Scientist: The target is an ACT domain-containing protein from Clostridia.

Target sequence: MGVTIQQLSVFLENREGRLDEVLNVLAGNDVNIVALSLADTSDYGMLRMIVSDPNKGRAVLKENGITAMLTEVVALRVPHATGSLSKAMHQIVEGEVNIEYMYAFANGGDASAVLKCDDPVRVVDILRGSGFDVWEATEAYTSNMKG

Starting binder: SEYEVEISVKVIKSKNSDDYLVMITITISNEDKEFDVIGVYKSKGKTPEELDKFIKKLRKQAKKFVKVIEKLFGINIKFKKSN

The two are predicted to dock like this:
Amino acid sequence: MGVTIQQLSVFLENREGRLDEVLNVLAGNDVNIVALSLADTSDYGMLRMIVSDPNKGRAVLKENGITAMLTEVVALRVPHATGSLSKAMHQIVEGEVNIEYMYAFANGGDASAVLKCDDPVRVVDILRGSGFDVWEATEAYTSNMKG
Amino acid sequence: SEYEVEISVKVIKSKNSDDYLVMITITISNEDKEFDVIGVYKSKGKTPEELDKFIKKLRKQAKKFVKVIEKLFGINIKFKKSN
């Protein structure tokens, strides 16, 4: 079953103004950003996002000459605003889950935490067994937008 | 309003691999609002020198990311002295 959601990854290529282009294109096409991550340690600038409509986001960026990819990831809701995000992320890191990377974003309310892992079905089973709220796709894309 | 940022780094030994994990936390706040951004990354290096190099690279990326947040939310951010 669909235990994953689609992350939008955009290559910025260390070009001045590319970030502004990405943000303007997404906003101009009613694609809202739900979560953001740091670029990894690669030599290329890369922005990882969960957006309200990942397919539309990729399509409109492509129409504007901006390379973007969709990647399957696992999303969690962290329902407690203050202090709980760091604790939840730490629990996941110390658990028996093998992740490639993980990030979380909170804007005053519930947080979206995102994990990239090799075996998302197994990872979701472990996380749910540990009491984490793993989102379904429709919930993840609309989180942080409505509160 | 003007926001302040604090960046902190914690190194964690992974139980599931030979790699170290580095957790970087970016907290951006003022009197009324708070943004929290956390990233967890596998370090390719295992020696103290390799880990230090990896952490320095992540801190540079975190500072660039703060500028992304400034633009995305239309806010002004300054660093706290403790960072």
């Amino acid at each position: 079953m669909g235990v994953t959601i689609q992350q939008l990854s955009v290559f910025l290529e260390n070009r001045e103004g590319r970030l502004d282009e990405v943000l303007n294109v997404l906003a101009g096409n009613d694609v809202n950003i739900v979560a953001l991550s740091l670029a990894d340690t690669s030599d290329y600038g890369m922005l990882r996002m969960i957006v309200s409509d990942p397919n539309k986001g990729r399509a409109v960026l492509k129409e504007n000459g901006i390379t973007a990819m969709l990647t399957e990831v696992v999303a969690l809701r962290v329902p407690h605003a203050t202090g709980s995000l760091s604790k939840a992320m730490h629990q996941i890191v110390e658990g028996e889950v093998n992740i490639e990377y993980m990030y979380a974003f909170a804007n005053g309310g519930d947080a979206s935490a995102v994990l990239k892992c090799d075996d998302p079905v197994r990872v979701v089973d472990i996380l749910r067994g540990s009491g984490f709220d793993v989102w379904e796709a429709t919930e993840a894309y609309t989180s942080n937008m409505k509160g | 309003s003007e926001y302040e940022v604090e960046i902190s780094v914690k190194v964690i030994k992974s139980k599931n691999s030979d790699d170290y994990l580095v957790m970087i936390t970016i907290t951006i706040s003022n009197e009324d609002k708070e943004f929290d951004v956390i990233g967890v990354y596998k370090s390719k290096g295992k020696t103290p020198e390799e880990l230090d190099k990896f952490i320095k690279k992540l801190r540079k990326q975190a500072k660039k990311f703060v500028k992304v947040i400034e633009k995305l939310f239309g806010i002004n951010i300054k660093f706290k002295k403790s960072n």

Colleague: The structures and the effects on binding are all computational predictions, untested by experiment.

Scientist: The first design makes binder edits E34D, F35L and K42H. In strand 3, E34 shares a backbone hydrogen bond with target G108, F35 rests against target N107, and K42 grazes target N98, I99 and E100. How does it fare?

Colleague: It scores below the start, which remains our reference, the best design so far. The model cannot place it reliably, so no contacts explain the drop.

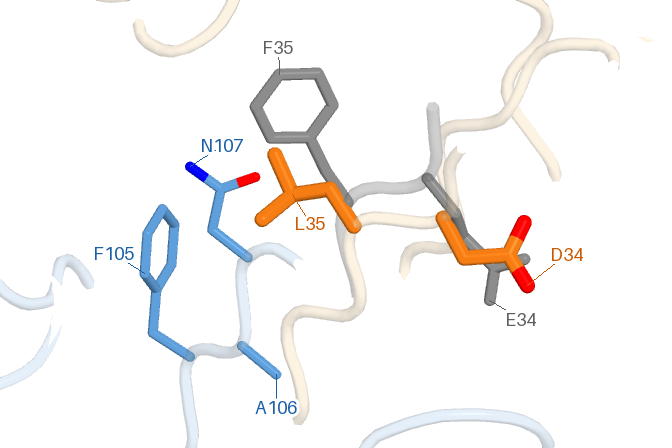
Binder edits F35L and E34D near target F105, A106 and N107, with old side chains gray, new ones orange and target residues blue. Throughout, dashed lines are the polar contacts of just the one model drawn; a bond that most other predictions lack is treated as absent in the text.

Scientist: What about V40T alone? This strand 3 valine touches target V93 and M102 and pairs with the M102 backbone.

Colleague: The calculation strongly disfavors it and finds no dependable binding arrangement. Threonine has nearly valine's shape, so the likely cost is putting a hydroxyl into a hydrophobic patch.

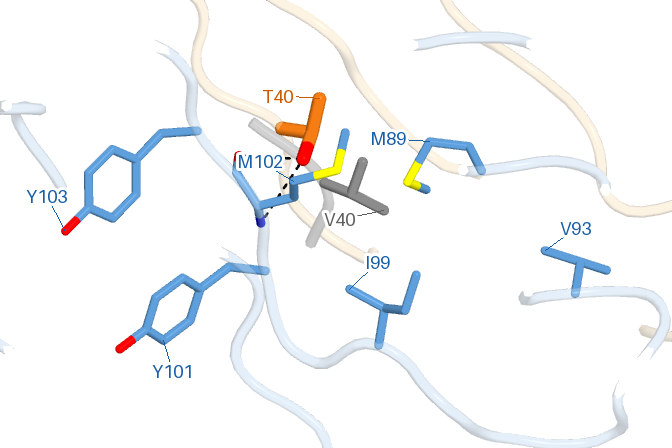
Binder edit V40T near target M89, V93, I99 and M102.

Scientist: Next come L21D, K57R, F65R and F73M. L21 in strand 2 meets target V93. In the binder's helix, K57 brushes target D43, F65 covers target L36, S37 and L38, and F73 meets target F105 and N107.

Colleague: That is a far poorer predicted binder, with uncertain placement. Charges at 21 and 65 plausibly clash with their nonpolar surroundings, though neither edit is isolated.

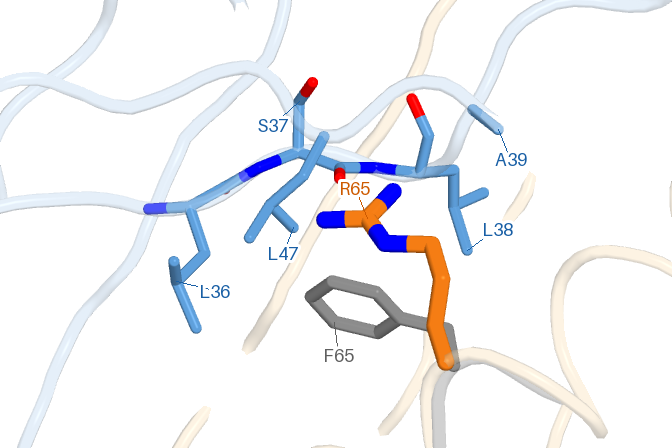
Binder edit F65R, overlaid on the reference pose, near target L36, S37 and L38.

Scientist: And K15E, I24W, K42R and I69F? Loop residue K15 touches target E94 and hydrogen-bonds to its backbone. The others only skim the target: I24 at L38, K42 at N98 through E100, and I69 at L36 and F105.

Colleague: It scores below the reference. The larger side chains may crowd the interface, but without a trustworthy pose the cause stays open.

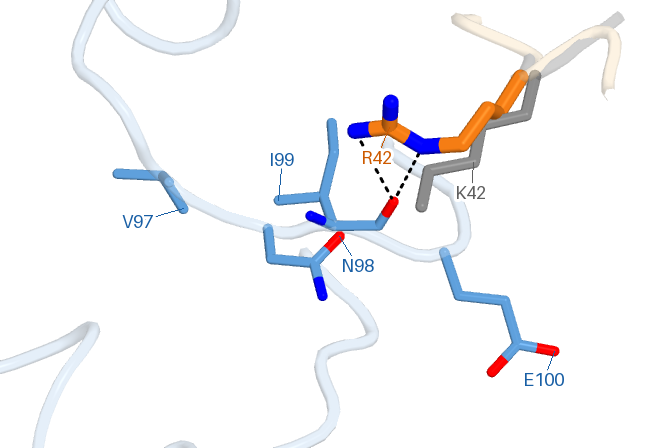
Binder edit K42R near target N98, I99 and E100.

Scientist: Take I24T, V37F and V68I. I24 skims target L38, V37 in strand 3 lies against target F105, and V68 in the helix touches target L19.

Colleague: This design is favored and becomes the reference. T24 has no stable contact, F37 keeps target F105, and I68 reaches target L38 as well as L19. Binder F35 also gains F105, while binder K10 loses target H90. Fuller hydrophobic packing probably helps, though this design cannot apportion the credit.

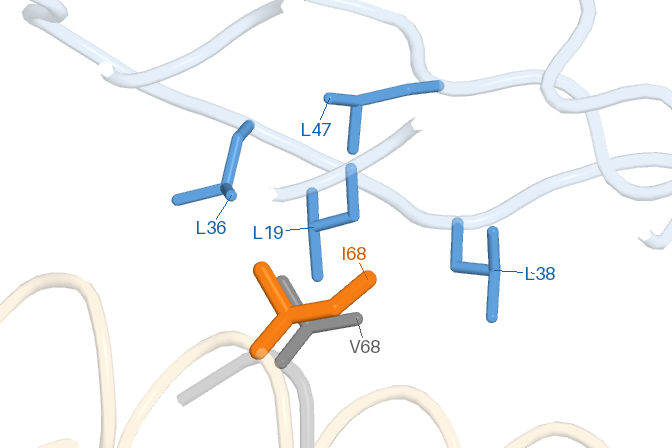
Binder edit V68I near target L19, L36, L38 and L47.

Scientist: How about I38T, Q61T and I68V? I38 in strand 3 touches target L85, S86 and M89 and pairs with the A104 backbone. Q61 in the helix meets target L38 and A39, bonding to the L38 backbone. I68 spans target L19 and L38.

Colleague: It scores about level, so the reference stays. T38 retains target L85 and the backbone bond, T61 touches target L38, A39 and D40, and V68 keeps only L19. Binder K64 gains a salt bridge to target D40, so gains may offset losses.

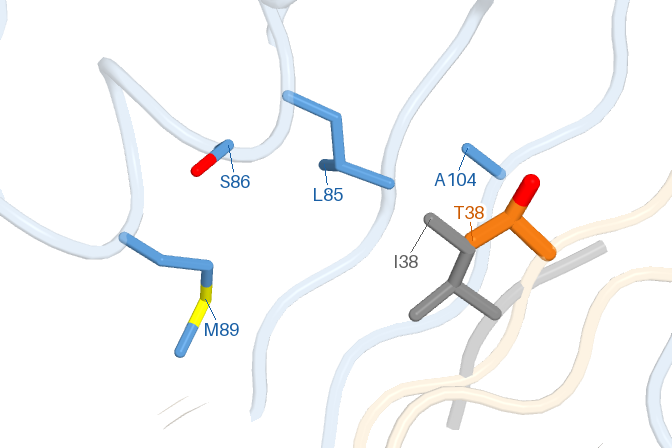
Binder edit I38T near target L85, S86, M89 and A104.

Scientist: Suppose I38T and Q61T come with K10E and D36I instead. K10 in strand 1 has no lasting contact, and D36 in strand 3 pairs with the backbone of target A106.

Colleague: This is a better predicted binder, and all four edits enter the reference. E10 hydrogen-bonds to target H90, and I36 adds target L85 while keeping its backbone bond. T38 touches target L85 and M89, and T61 hydrogen-bonds to target D40. The previous design points toward K10E or D36I as the source, through a polar partner for histidine or nonpolar cover for leucine, but its I68V clouds the comparison.

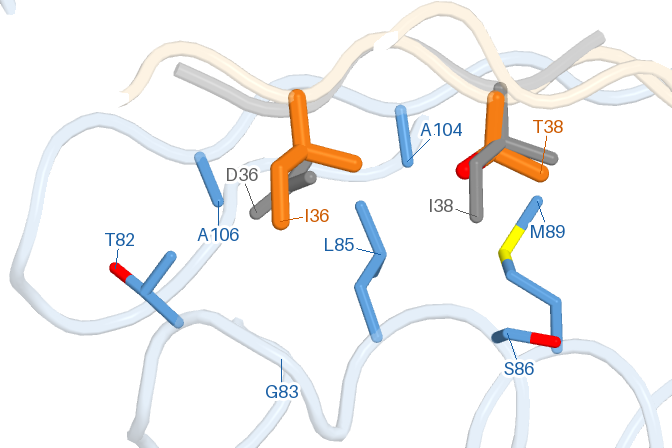
Binder edits I38T and D36I near target L85, M89, A104 and A106.

Scientist: Now M23N, I68L and I69V. M23 in strand 2 lies against target M89 and H90, I68 meets target L19 and L38, and I69 grazes target L36.

Colleague: It scores far below the reference. N23 only brushes target S86 and H90, L68 trades target L38 for L23 and L36, and V69 has no stable contact. Losing methionine's long nonpolar chain may matter, as may the altered helix packing.

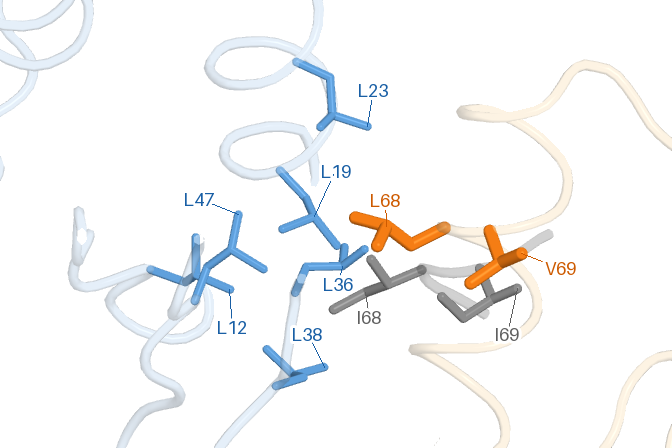
Binder edits I68L and I69V near target L19, L23, L36 and L38.

Scientist: What does G39N do? This strand 3 glycine makes only faint contact with target M102 and Y103.

Colleague: The calculation favors it, and it is carried forward. N39 hydrogen-bonds to target S37. Binder Y41 gains target A39 and a bond to the L38 backbone, while binder K42 loses its bond to target N98. Asparagine apparently supplies a polar partner that glycine cannot.

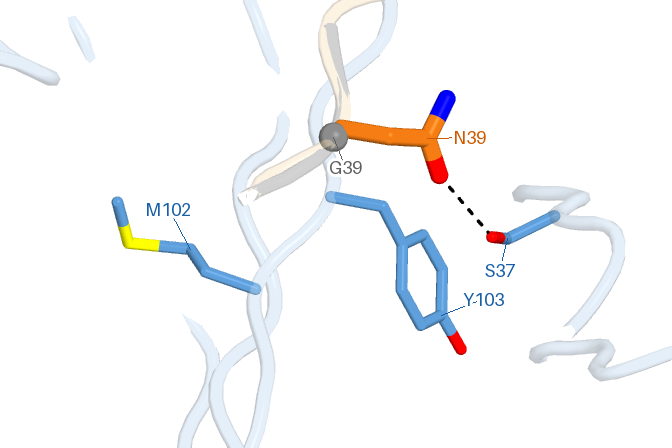
Binder edit G39N near target S37, M102 and Y103.

Scientist: Consider D19H, K42N and I68V. Loop residue D19 has no regular partner, K42 bonds to the backbone of target I99, and I68 touches target L19 and L38.

Colleague: The score hardly moves, and the reference stands. H19 grazes target V93, N42 keeps the I99 bond and adds one to target N98, and V68 loses L38. These exchanges may be minor or may cancel.

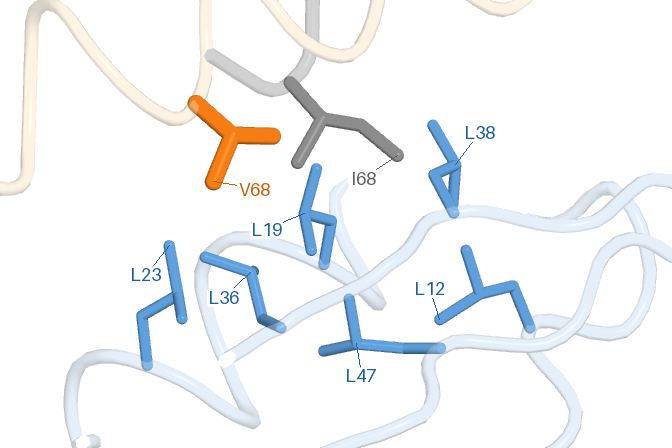
Binder edit I68V near target L19, L23, L36 and L38.

Scientist: And E10A, F37Y and L58M? E10 bonds to target H90, F37 contacts target F105 and M145, and L58 in the helix rests against target D40.

Colleague: Together they are strongly disfavored. A10 and M58 lose their contacts, and Y37 keeps only F105. The missing histidine bond or a hydroxyl in a nonpolar site could be responsible.

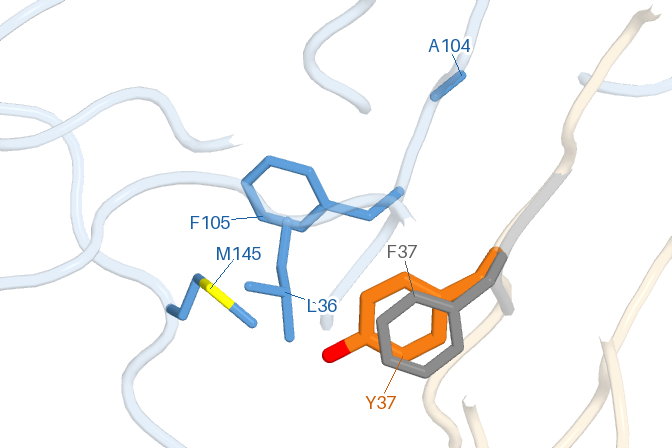
Binder edit F37Y near target L36, F105 and M145.

Scientist: What of F37E, K42Q and F73V? F37 sits against target F105 and M145, K42 bonds to target I99, and F73 now touches target M145 and K146.

Colleague: The result is a much poorer predicted binder. E37 only skims the target around L36 and F105, Q42 preserves the bond, and V73 loses contact. I suspect mainly the carboxylate in a hydrophobic site, though it is not isolated.

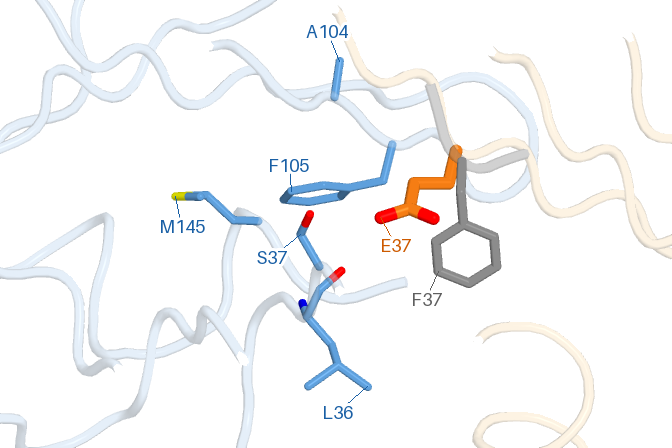
Binder edit F37E near target L36, S37, F105 and M145.

Scientist: Next are F35M, V40L, K71S and F73Q. F35 meets target F105 and N107, and V40 nestles among target V93, I99 and M102. In the helix, K71 forms a salt bridge with target D20, and F73 meets target M145 and K146.

Colleague: This one scores below the reference. M35 loses N107, L40 loses I99, S71 replaces the salt bridge with a hydrogen bond, and Q73 has no stable partner. Several modest losses may add up.

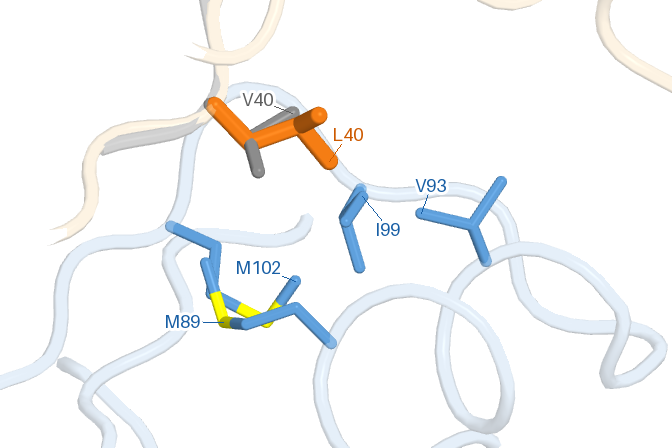
Binder edit V40L near target M89, V93, I99 and M102.

Scientist: How do K15L, L21E, E34L and F35Y fare? K15 touches target E94, L21 target V93, and F35 target F105 and N107, while E34 brushes target A106 through G108.

Colleague: The calculation disfavors them. L15, E21 and Y35 keep those partners and L34 gains target T82, so the contacts offer little explanation. A charge beside nonpolar V93 is one possible cost.

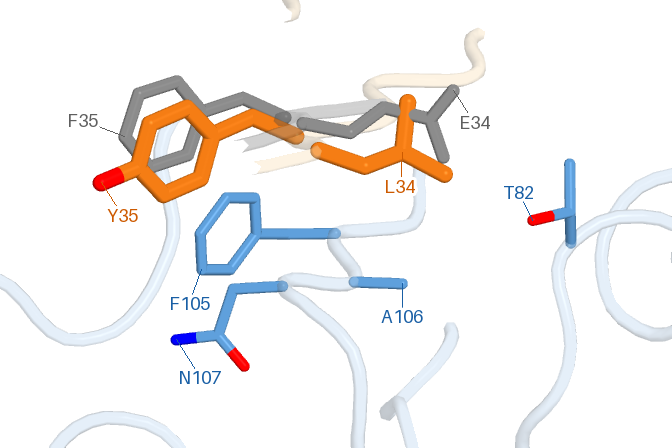
Binder edits F35Y and E34L near target T82, F105 and N107.

Scientist: Then M23Q, K42R, L58F and F65K. M23 touches target H90, K42 bonds to target I99, L58 meets target D40, and F65 covers target L36, S37 and L38.

Colleague: That design scores far below the reference. Q23 and R42 make only glancing contacts, while F58 keeps D40. K65 touches L38, bonds to its backbone and forms a salt bridge with D40, but loses L36 and S37. The new polar bonds seemingly cannot repay the lost packing.

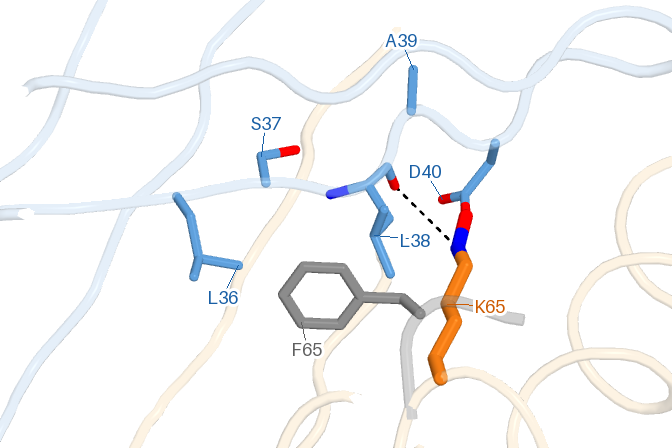
Binder edit F65K near target L36, S37, L38 and D40.

Scientist: What about D19H alone, at that loop position with no regular partner?

Colleague: It is neither favored nor disfavored, and the reference is unchanged. H19 makes no lasting contact either, suggesting that this position contributes little.

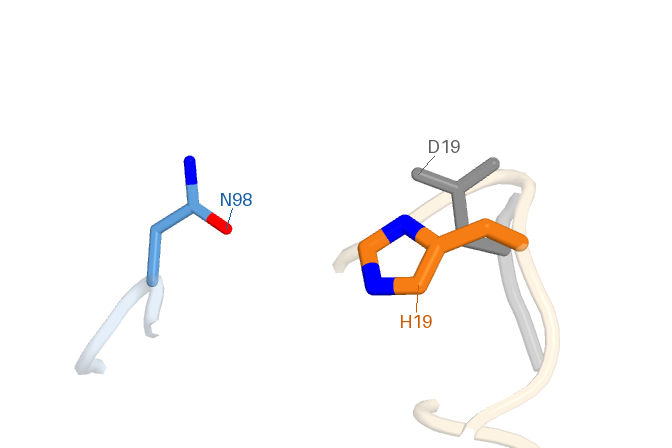
Binder edit D19H near target N98.

Scientist: And F37V alone? It restores the starting residue where phenylalanine touches target F105 and M145.

Colleague: It gives a far poorer predicted binder. V37 retains only F105, binder F35 loses F105, and binder Y41 loses target A39 and the L38 backbone bond. Valine is probably too small to fill the site and support its neighbors, which suggests that V37F contributes much of the earlier gain.

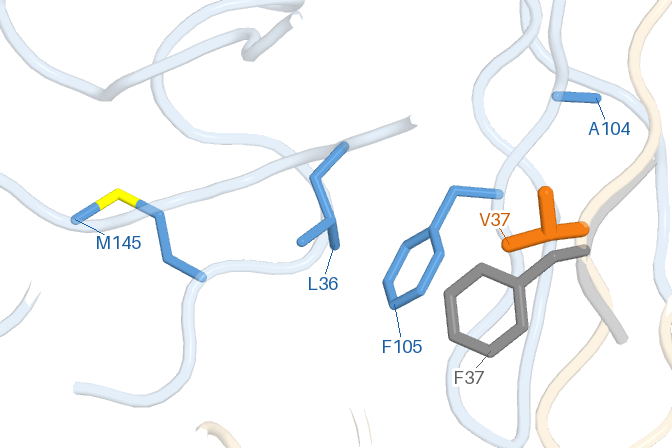
Binder edit F37V near target L36, F105 and M145.

Scientist: Take L21F, F37L, V40I and F73L. L21 touches target V93, F37 target F105 and M145, V40 target V93, I99 and M102, and F73 target M145 and K146.

Colleague: It scores on a par with the reference, which is retained. F21 adds I99, I40 trades I99 for target M89, L37 keeps only F105, and L73 loses contact. Leucine may fill position 37 adequately, or the new packing elsewhere may compensate.

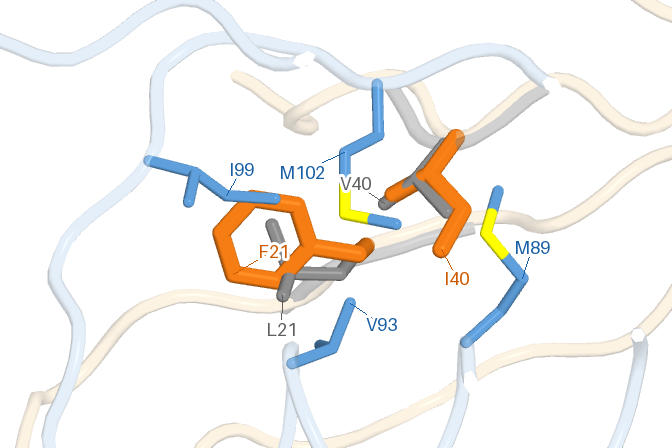
Binder edits V40I and L21F near target M89, V93, I99 and M102.

Scientist: Which design is best overall?

Colleague: The reference established by G39N, which scores far above the start. It carries K10E, I24T, D36I, V37F, I38T, G39N, Q61T and V68I.

Its sequence is: SEYEVEISVEVIKSKNSDDYLVMTTITISNEDKEFIFTNVYKSKGKTPEELDKFIKKLRKTAKKFVKIIEKLFGINIKFKKSN

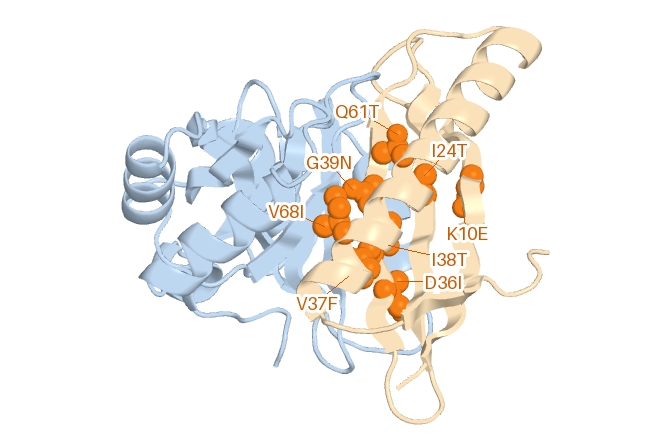
The final complex, with the target pale blue, the binder pale orange and side chains that differ from the start as orange spheres.

Scientist: What does this target want from a binder?

Colleague: The predictions favor a strand whose positions 36, 38 and 40 pair with the backbones of target A106, A104 and M102. Single edits give the clearest side-chain lessons: a large hydrophobic residue at 37 against target F105, asparagine at 39 to bond with target S37, and a nonpolar residue at 40 against target V93 and M102.

Combined edits suggest, less firmly, nonpolar binder residues at 21, 23 and 36 against the target helix bearing V93, H90 and L85, with glutamate at 10 for H90. The binder's helix appears best served by hydrophobic residues at 65 and 68 over target L19, L36 and L38, and lysine at 71 beside target D20.

The calculations argue against threonine at 40 and valine at 37, and more tentatively against charges at 21, 37 or 65 and polar replacements for M23. Extra hydrogen bonds appear to help when the hydrophobic packing around them is preserved.